Student: The target is a chalcone isomerase domain-containing protein from Limnohabitans.

Target sequence: MWRIVLAAVLGVGSAFAQSAYAENSRPEVASLKAAKPTSPVRLRVWGFEVYDARLWAPAAFRHTQYAEHPFALELQYLRRLEGAAIASSSVSEMRRVGSFTDAQAQSWGDALRSIFPNIGPGERITGVNLPGVGVEFWVNGQRVGAVSDPIFARLFFGIWLSERTSEPQLRVKLLQGLTP

Starting minibinder: MENLTEIEKEFAKEAYEKYKKMSTEDLEKFYSDLIEKGKEYEDNQGYPIVLRIVKQILEERAQ

Co-folded model of the target and the binder:
Amino acid sequence: MWRIVLAAVLGVGSAFAQSAYAENSRPEVASLKAAKPTSPVRLRVWGFEVYDARLWAPAAFRHTQYAEHPFALELQYLRRLEGAAIASSSVSEMRRVGSFTDAQAQSWGDALRSIFPNIGPGERITGVNLPGVGVEFWVNGQRVGAVSDPIFARLFFGIWLSERTSEPQLRVKLLQGLTP
Amino acid sequence: MENLTEIEKEFAKEAYEKYKKMSTEDLEKFYSDLIEKGKEYEDNQGYPIVLRIVKQILEERAQ
């Protein structure tokens, strides 16, 4: 019964074990030297909990210049969503962050639709910023694709990290404790 | 909606069960906010479902 696993997680040593387990169970952030996770922050839309978001950021990270730093954004989903809907919403939200052509929107939307699967509760999508290169995508610890375009990377992570985000309270909490 | 995916059908059922518990006054305010912000939501697959469910409940209560 899964009670044995829960008991191991709930012990006092499990505070250390949970932290170490979370870091060890995240192959998607293994290449980010000395990156530390932020506290998760929950997105709610229309009364529904959508995901918990957290950053994995090295000590040198400057959030006002996020595109210039290696880091990861992890979204742990709390409900089922279609991958195509996630892709479409991402491109739509990127338009709040900055300008891009319809050709770029089409190309980036097609790429994200090919990368994002349908996702369910407890599953995660992680974007890893490769400064000057683009975004590498991971789902549940498996690399699923990339968009090798630094303009895309800035706009995509800007959905959460830019002052132009549609979710300013989420941004404030997500950046809490990080250096400007 | 006859073209809803299985995920969308599940969401619609959850939305109905959640919103039917709201007061009529709160639900009317929520509906007004959804209409006002409709342009911002046009690419979100959940918006037309939430909008229709809220309208459905309000119509049921008006009978």

All structures here, and every verdict on whether a mutation strengthens, weakens or preserves binding, are computed rather than measured.

The first step combines Y19→K, L34→Y and D43→N in the binder. What happens?

Tutor: The combination is predicted to be very harmful. In the starting design, Y19 hydrogen-bonds to the backbone of target W46 and rests against target F48, L34 lies against target W46, and D43 hydrogen-bonds to target S92. The variant cannot be placed reliably on the target, and no single mutation can be blamed. The starting design remains the template, the best design so far.

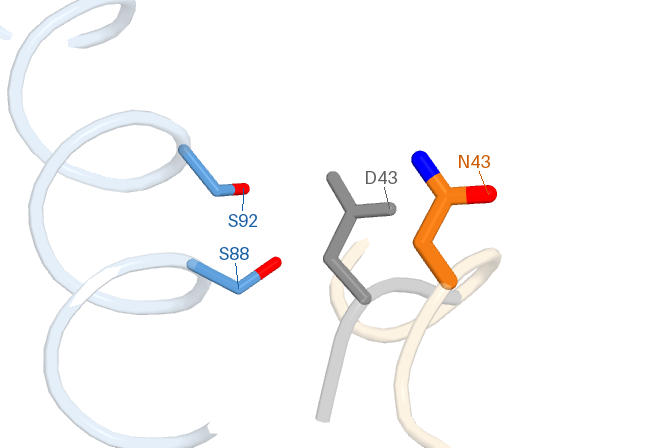
D43→N near target S88 and S92, with the variant laid onto the earlier pose, the old side chain gray, the new one orange and target residues blue. These views use one predicted model apiece and draw its polar contacts as dashes; some don't hold up in repeat predictions, and the text doesn't count them.

Student: What about G46→L, in the binder's third helix?

Tutor: It is predicted to be helpful, and the variant becomes the template. Glycine only grazes target W46, while leucine grazes target L81 as well, and the pose shifts. A nonpolar side chain may suit these greasy neighbors, though such light contacts are a thin explanation.

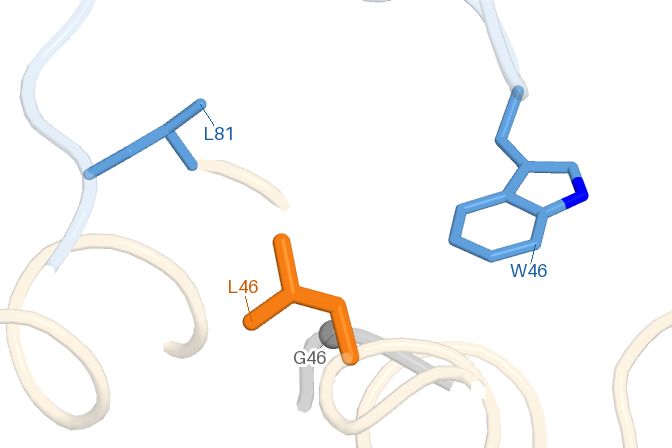
G46→L with target W46 and L81.

Student: And F30→L, in the second helix?

Tutor: That is predicted to be harmless, with no gain, so the template keeps F30. Phenylalanine sits against target W46, which leucine hardly reaches. New hydrogen bonds, from the binder's D43 backbone to target S89 and from its Q45 to target E82, may compensate.

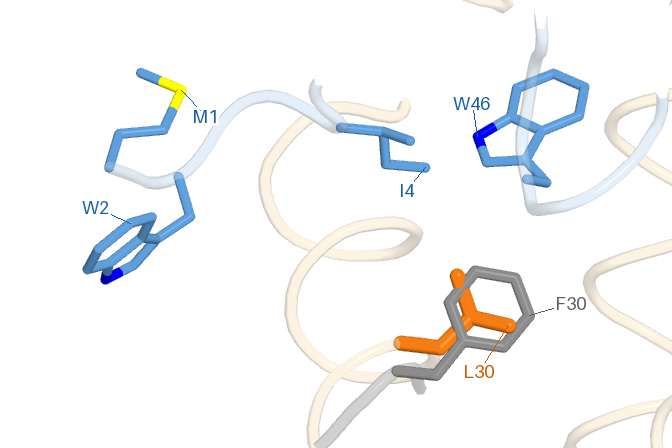
F30→L with target M1, W2, I4 and W46.

Student: How does Y47→Q fare in the third helix?

Tutor: The prediction is that it is harmful. Both residues lie against target W46, and binder L46 now does too, so the contacts alone don't explain it. Perhaps an aromatic ring partners tryptophan better than a polar amide does.

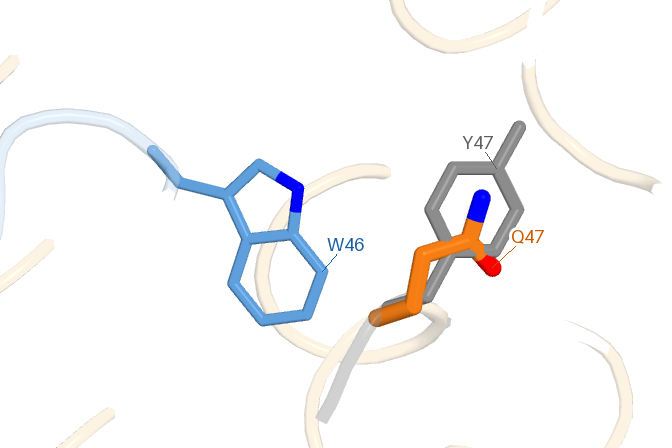
Y47→Q beside target W46.

Student: Back in the second helix, what does F30→Y do?

Tutor: This mutation is predicted to be harmful. Tyrosine only brushes target W46, and binder K18 stops resting on target G47, although binder L46 settles against the tryptophan. Leucine loosens position 30's contact without penalty, so the trouble may be accommodating the added hydroxyl.

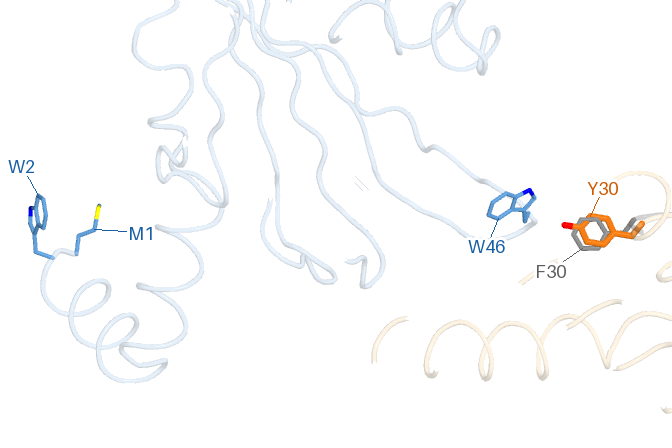
F30→Y with target M1, W2 and W46.

Student: Suppose E10→Q, D33→R and N44→D come together?

Tutor: Together they are predicted to be very harmful. Position 10, in the first helix, loses its salt bridge to target R80. In the loop, N44 leans on target W46, whereas aspartate scarcely meets it. Position 33 has no lasting contact either way. Either loss could matter, but this step cannot separate them.

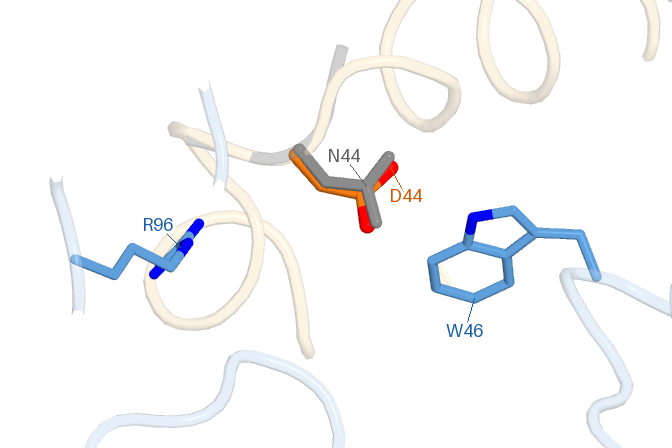
N44→D near target W46 and R96, with the old binder laid onto the new pose.

Student: What comes of A15→L, in the first helix?

Tutor: A strongly harmful effect is predicted. Alanine fits against target F48, and with leucine no dependable pose emerges. There is probably room for a methyl group here and little more.

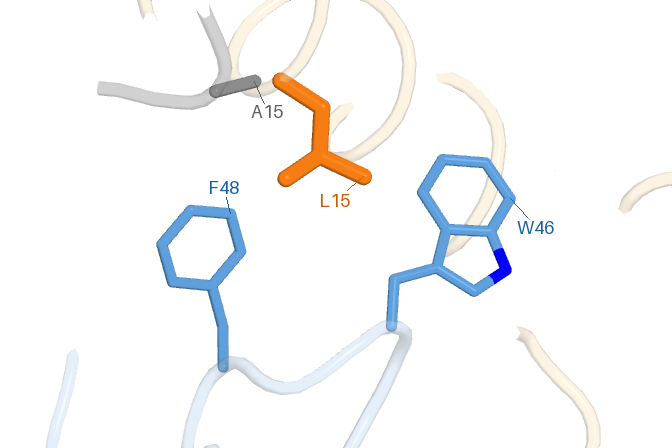
A15→L with target W46 and F48.

Student: And the charge reversal E40→K, in the second helix?

Tutor: This one is predicted to be helpful and joins the template. Glutamate only skims target R96. The lysine's backbone hydrogen-bonds to that arginine, and the residue also rests on target S166, hydrogen-bonds to its backbone and forms a salt bridge with target E167. Binder L46 closes onto target W46 too. A long, positive side chain seems well matched to this acidic target loop.

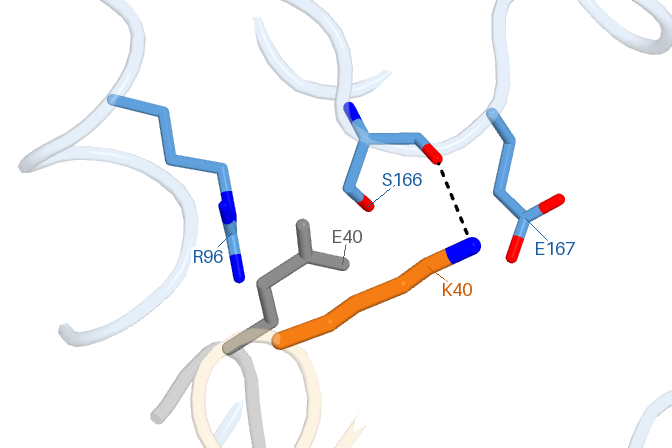
E40→K with target R96, S166 and E167.

Student: What does E10→Q do by itself?

Tutor: Even alone, it is predicted to be very harmful. The salt bridge to target R80 disappears, leaving no stable contact, and binder K40 loses its backbone hydrogen bond to target R96. Glutamine is about the size of glutamate but neutral, which suggests that the charge is what counts.

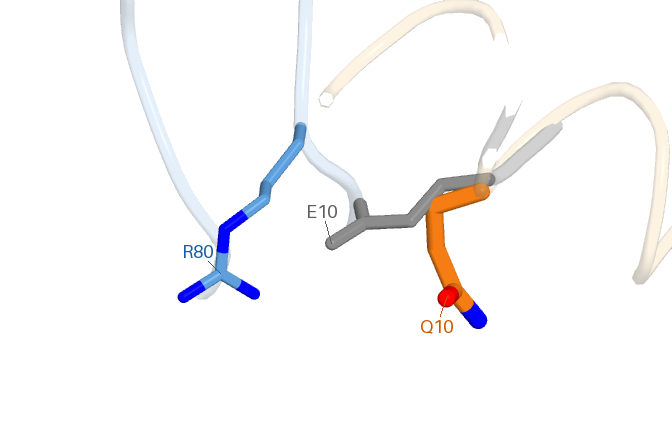
E10→Q beside target R80.

Student: How about R52→E, in the third helix?

Tutor: It is predicted to be harmless, but is not carried forward. Neither residue keeps contact with the target, which probably explains why reversing the charge matters so little.

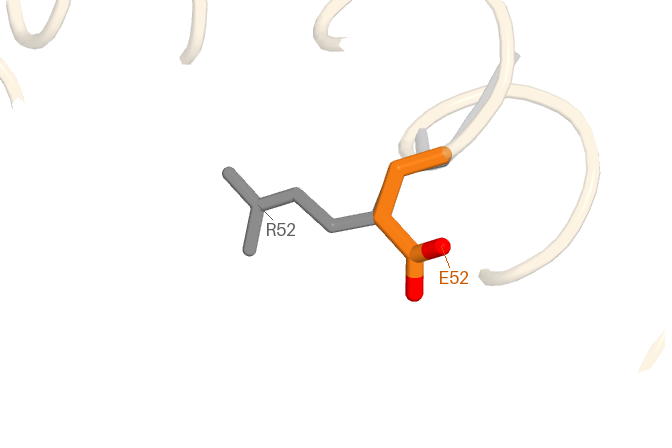
R52→E, with no target residue near enough to draw.

Student: What follows from I7→H, early in the first helix?

Tutor: It comes out as harmful in the predictions. Isoleucine nestles among target R80, L81, E82 and N118. Histidine keeps only R80 and E82, hydrogen-bonding to both, while the pose shifts and binder T5 loses its hold on target E82. Although binder E8 also leaves that like charge, the gains apparently don't repay the lost fit.

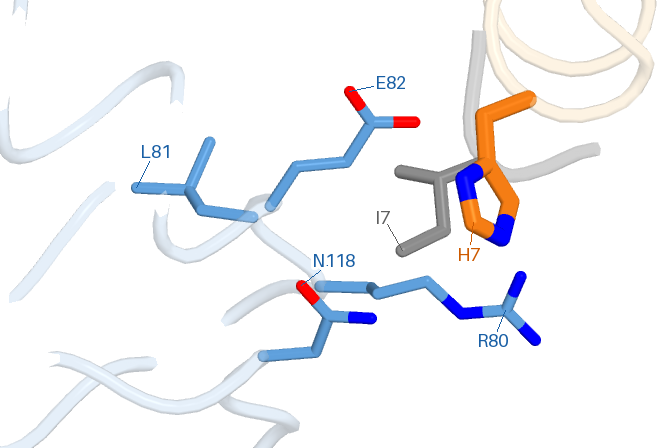
I7→H with target R80, L81, E82 and N118.

Student: And a step with E8→D, K40→E and Y47→L?

Tutor: That set is predicted to be severely harmful. Position 8 no longer sits by target E82, and leucine at 47 still meets target W46. Glutamate at 40 forms a salt bridge with target R96 but gives up target S166 and E167. Undoing the earlier lysine gain plausibly contributes, though the other mutations may share the blame.

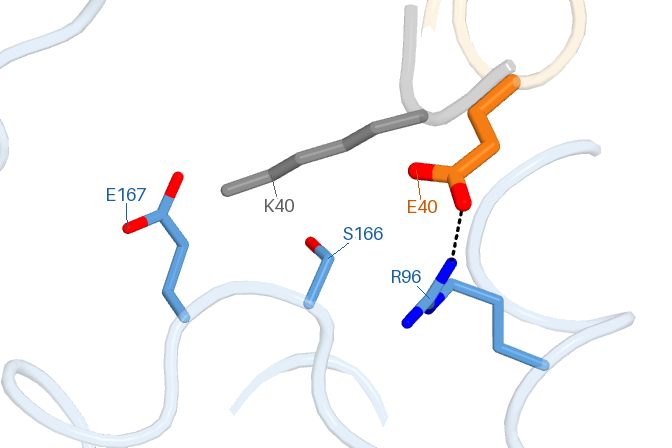
K40→E with target R96, S166 and E167.

Student: What if the first helix takes E8→R, E14→R and K18→S?

Tutor: The predicted effect is very harmful, and the variant has no trustworthy pose. In the template, E14 pairs with target R79, K18 hydrogen-bonds to the backbone of target G47, and both flank target F48. Arginine at 14 might repel target R79, and serine may be too short to replace lysine. Any benefit from a positive residue at 8, near target E82, cannot be seen separately.

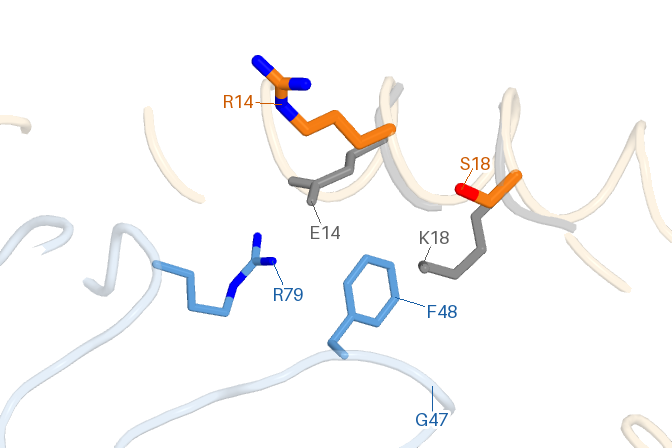
E14→R and K18→S near target G47, F48 and R79, with the variant laid onto the earlier pose.

Student: How do D43→G, Q45→P and R61→N turn out?

Tutor: They are predicted to be helpful, and all enter the template. In the binder's loop, D43's hydrogen bond to target S92 gives way to backbone hydrogen bonds from G43 to target S88 and from E42 to target S92. Proline rests on target A85, as glutamine does, and position 61 stays clear of the target. Flexible glycine and rigid proline may shape the loop to the target's helix, but no mutation can be credited alone.

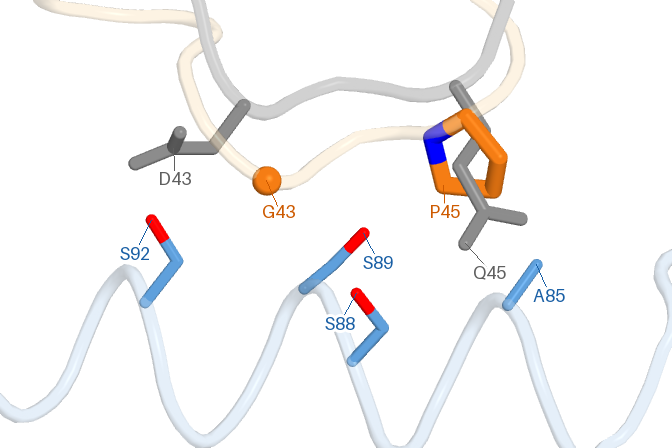
Q45→P and D43→G with target A85, S88, S89 and S92.

Student: What about V50→A, in the third helix?

Tutor: It is predicted to be very harmful. Alanine still touches target W46, and the only contact lost is between binder F11 and target R79, which hardly explains so large a drop. Valine's extra bulk may be needed for a snug fit around the tryptophan.

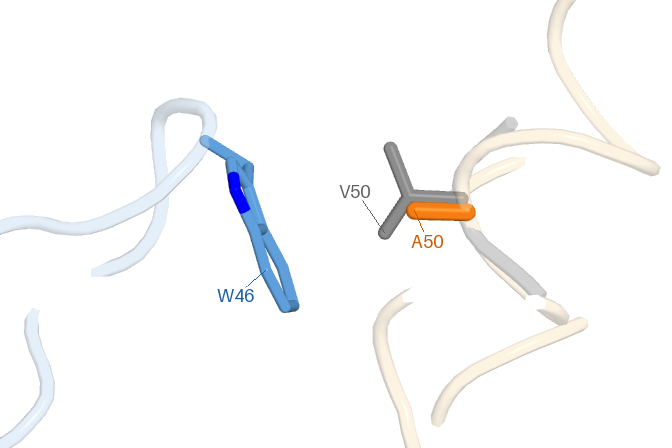
V50→A beside target W46.

Student: And I7→T, Y19→M and L46→Y together?

Tutor: This step is predicted to be harmful. Threonine loses target L81 and N118, and methionine loses the hydrogen bond to the backbone of target W46. Tyrosine at binder position 46 keeps the tryptophan and adds target L81, A85 and a hydrogen bond to the backbone of target E82. The losses seem to outweigh the gains, but the tyrosine's own effect is unknown.

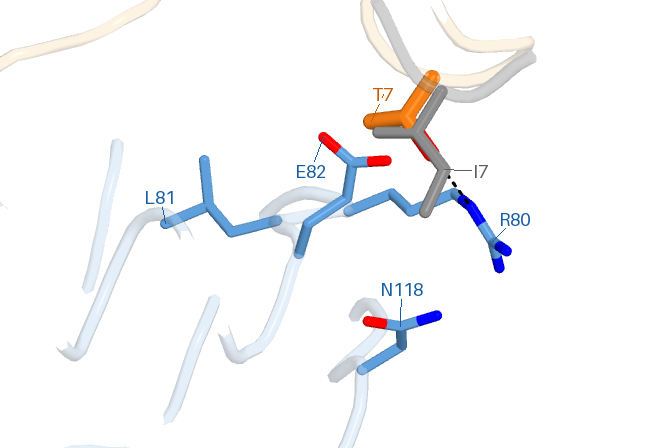
I7→T with target R80, L81, E82 and N118.

Student: What does V50→K do?

Tutor: Lysine here is predicted to be highly harmful. Valine sits against target W46, whereas the variant finds no reliable placement. With the alanine result, this suggests that the position needs a nonpolar side chain of moderate size.

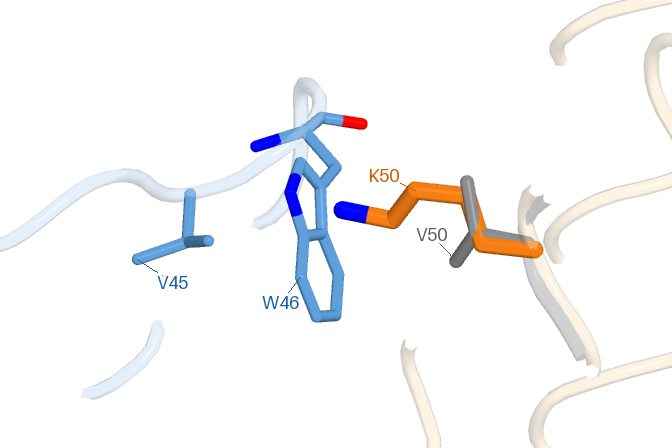
V50→K near target V45 and W46, with the variant laid onto the earlier pose.

Student: And K39→L, in the second helix?

Tutor: The swap is predicted to be harmless, and the template keeps K39. Lysine only glances off target R96 and leucine makes no lasting contact, so there seems little to lose.

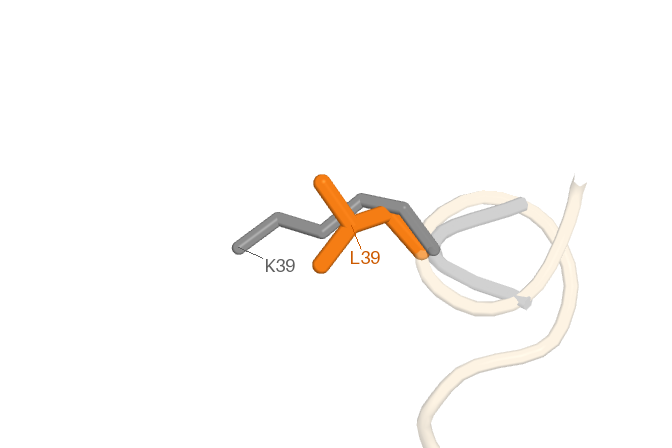
K39→L, with no target residue close enough to show.

Student: Which design is best overall?

Tutor: The one carrying G46→L, E40→K, D43→G, Q45→P and R61→N. It is predicted to be far better than the start, and its interface is modelled with confidence.

Its sequence: MENLTEIEKEFAKEAYEKYKKMSTEDLEKFYSDLIEKGKKYEGNPLYPIVLRIVKQILEENAQ

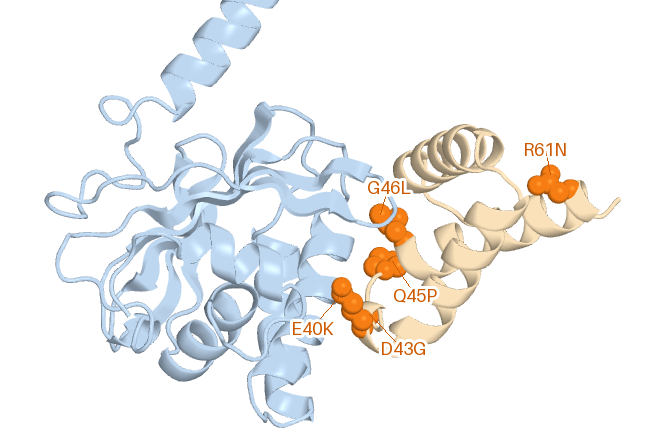
The whole final complex, with the target pale blue, the binder pale orange and side chains that differ from the start as orange spheres.

Student: So what does this target want from a binder?

Tutor: The predictions favor a close, largely nonpolar fit around target W46 and F48. Binder F30, L34, Y41, N44, L46, Y47 and V50 surround the tryptophan, and Y19 hydrogen-bonds to its backbone. Among these, they prefer valine at 50, tyrosine at 47, leucine over glycine at 46, and phenylalanine or leucine at 30. Binder F11, E14, K18 and a small A15 meet the target's phenylalanine, while nonpolar I7 fits beside target L81.

Around that core, they favor complementary charges: binder E10 with target R80, binder K40 with target E167 and, less directly tested, binder E14 with target R79. They also favor a loop with G43 and P45, tested only as part of a group, whose backbone reaches target S88 and S92.

In the binder, they argue against neutralizing E10, enlarging A15, shrinking or charging V50, and putting more polar residues at 7, 30 or 47. Positions 39 and 52, with little or no target contact, appear tolerant.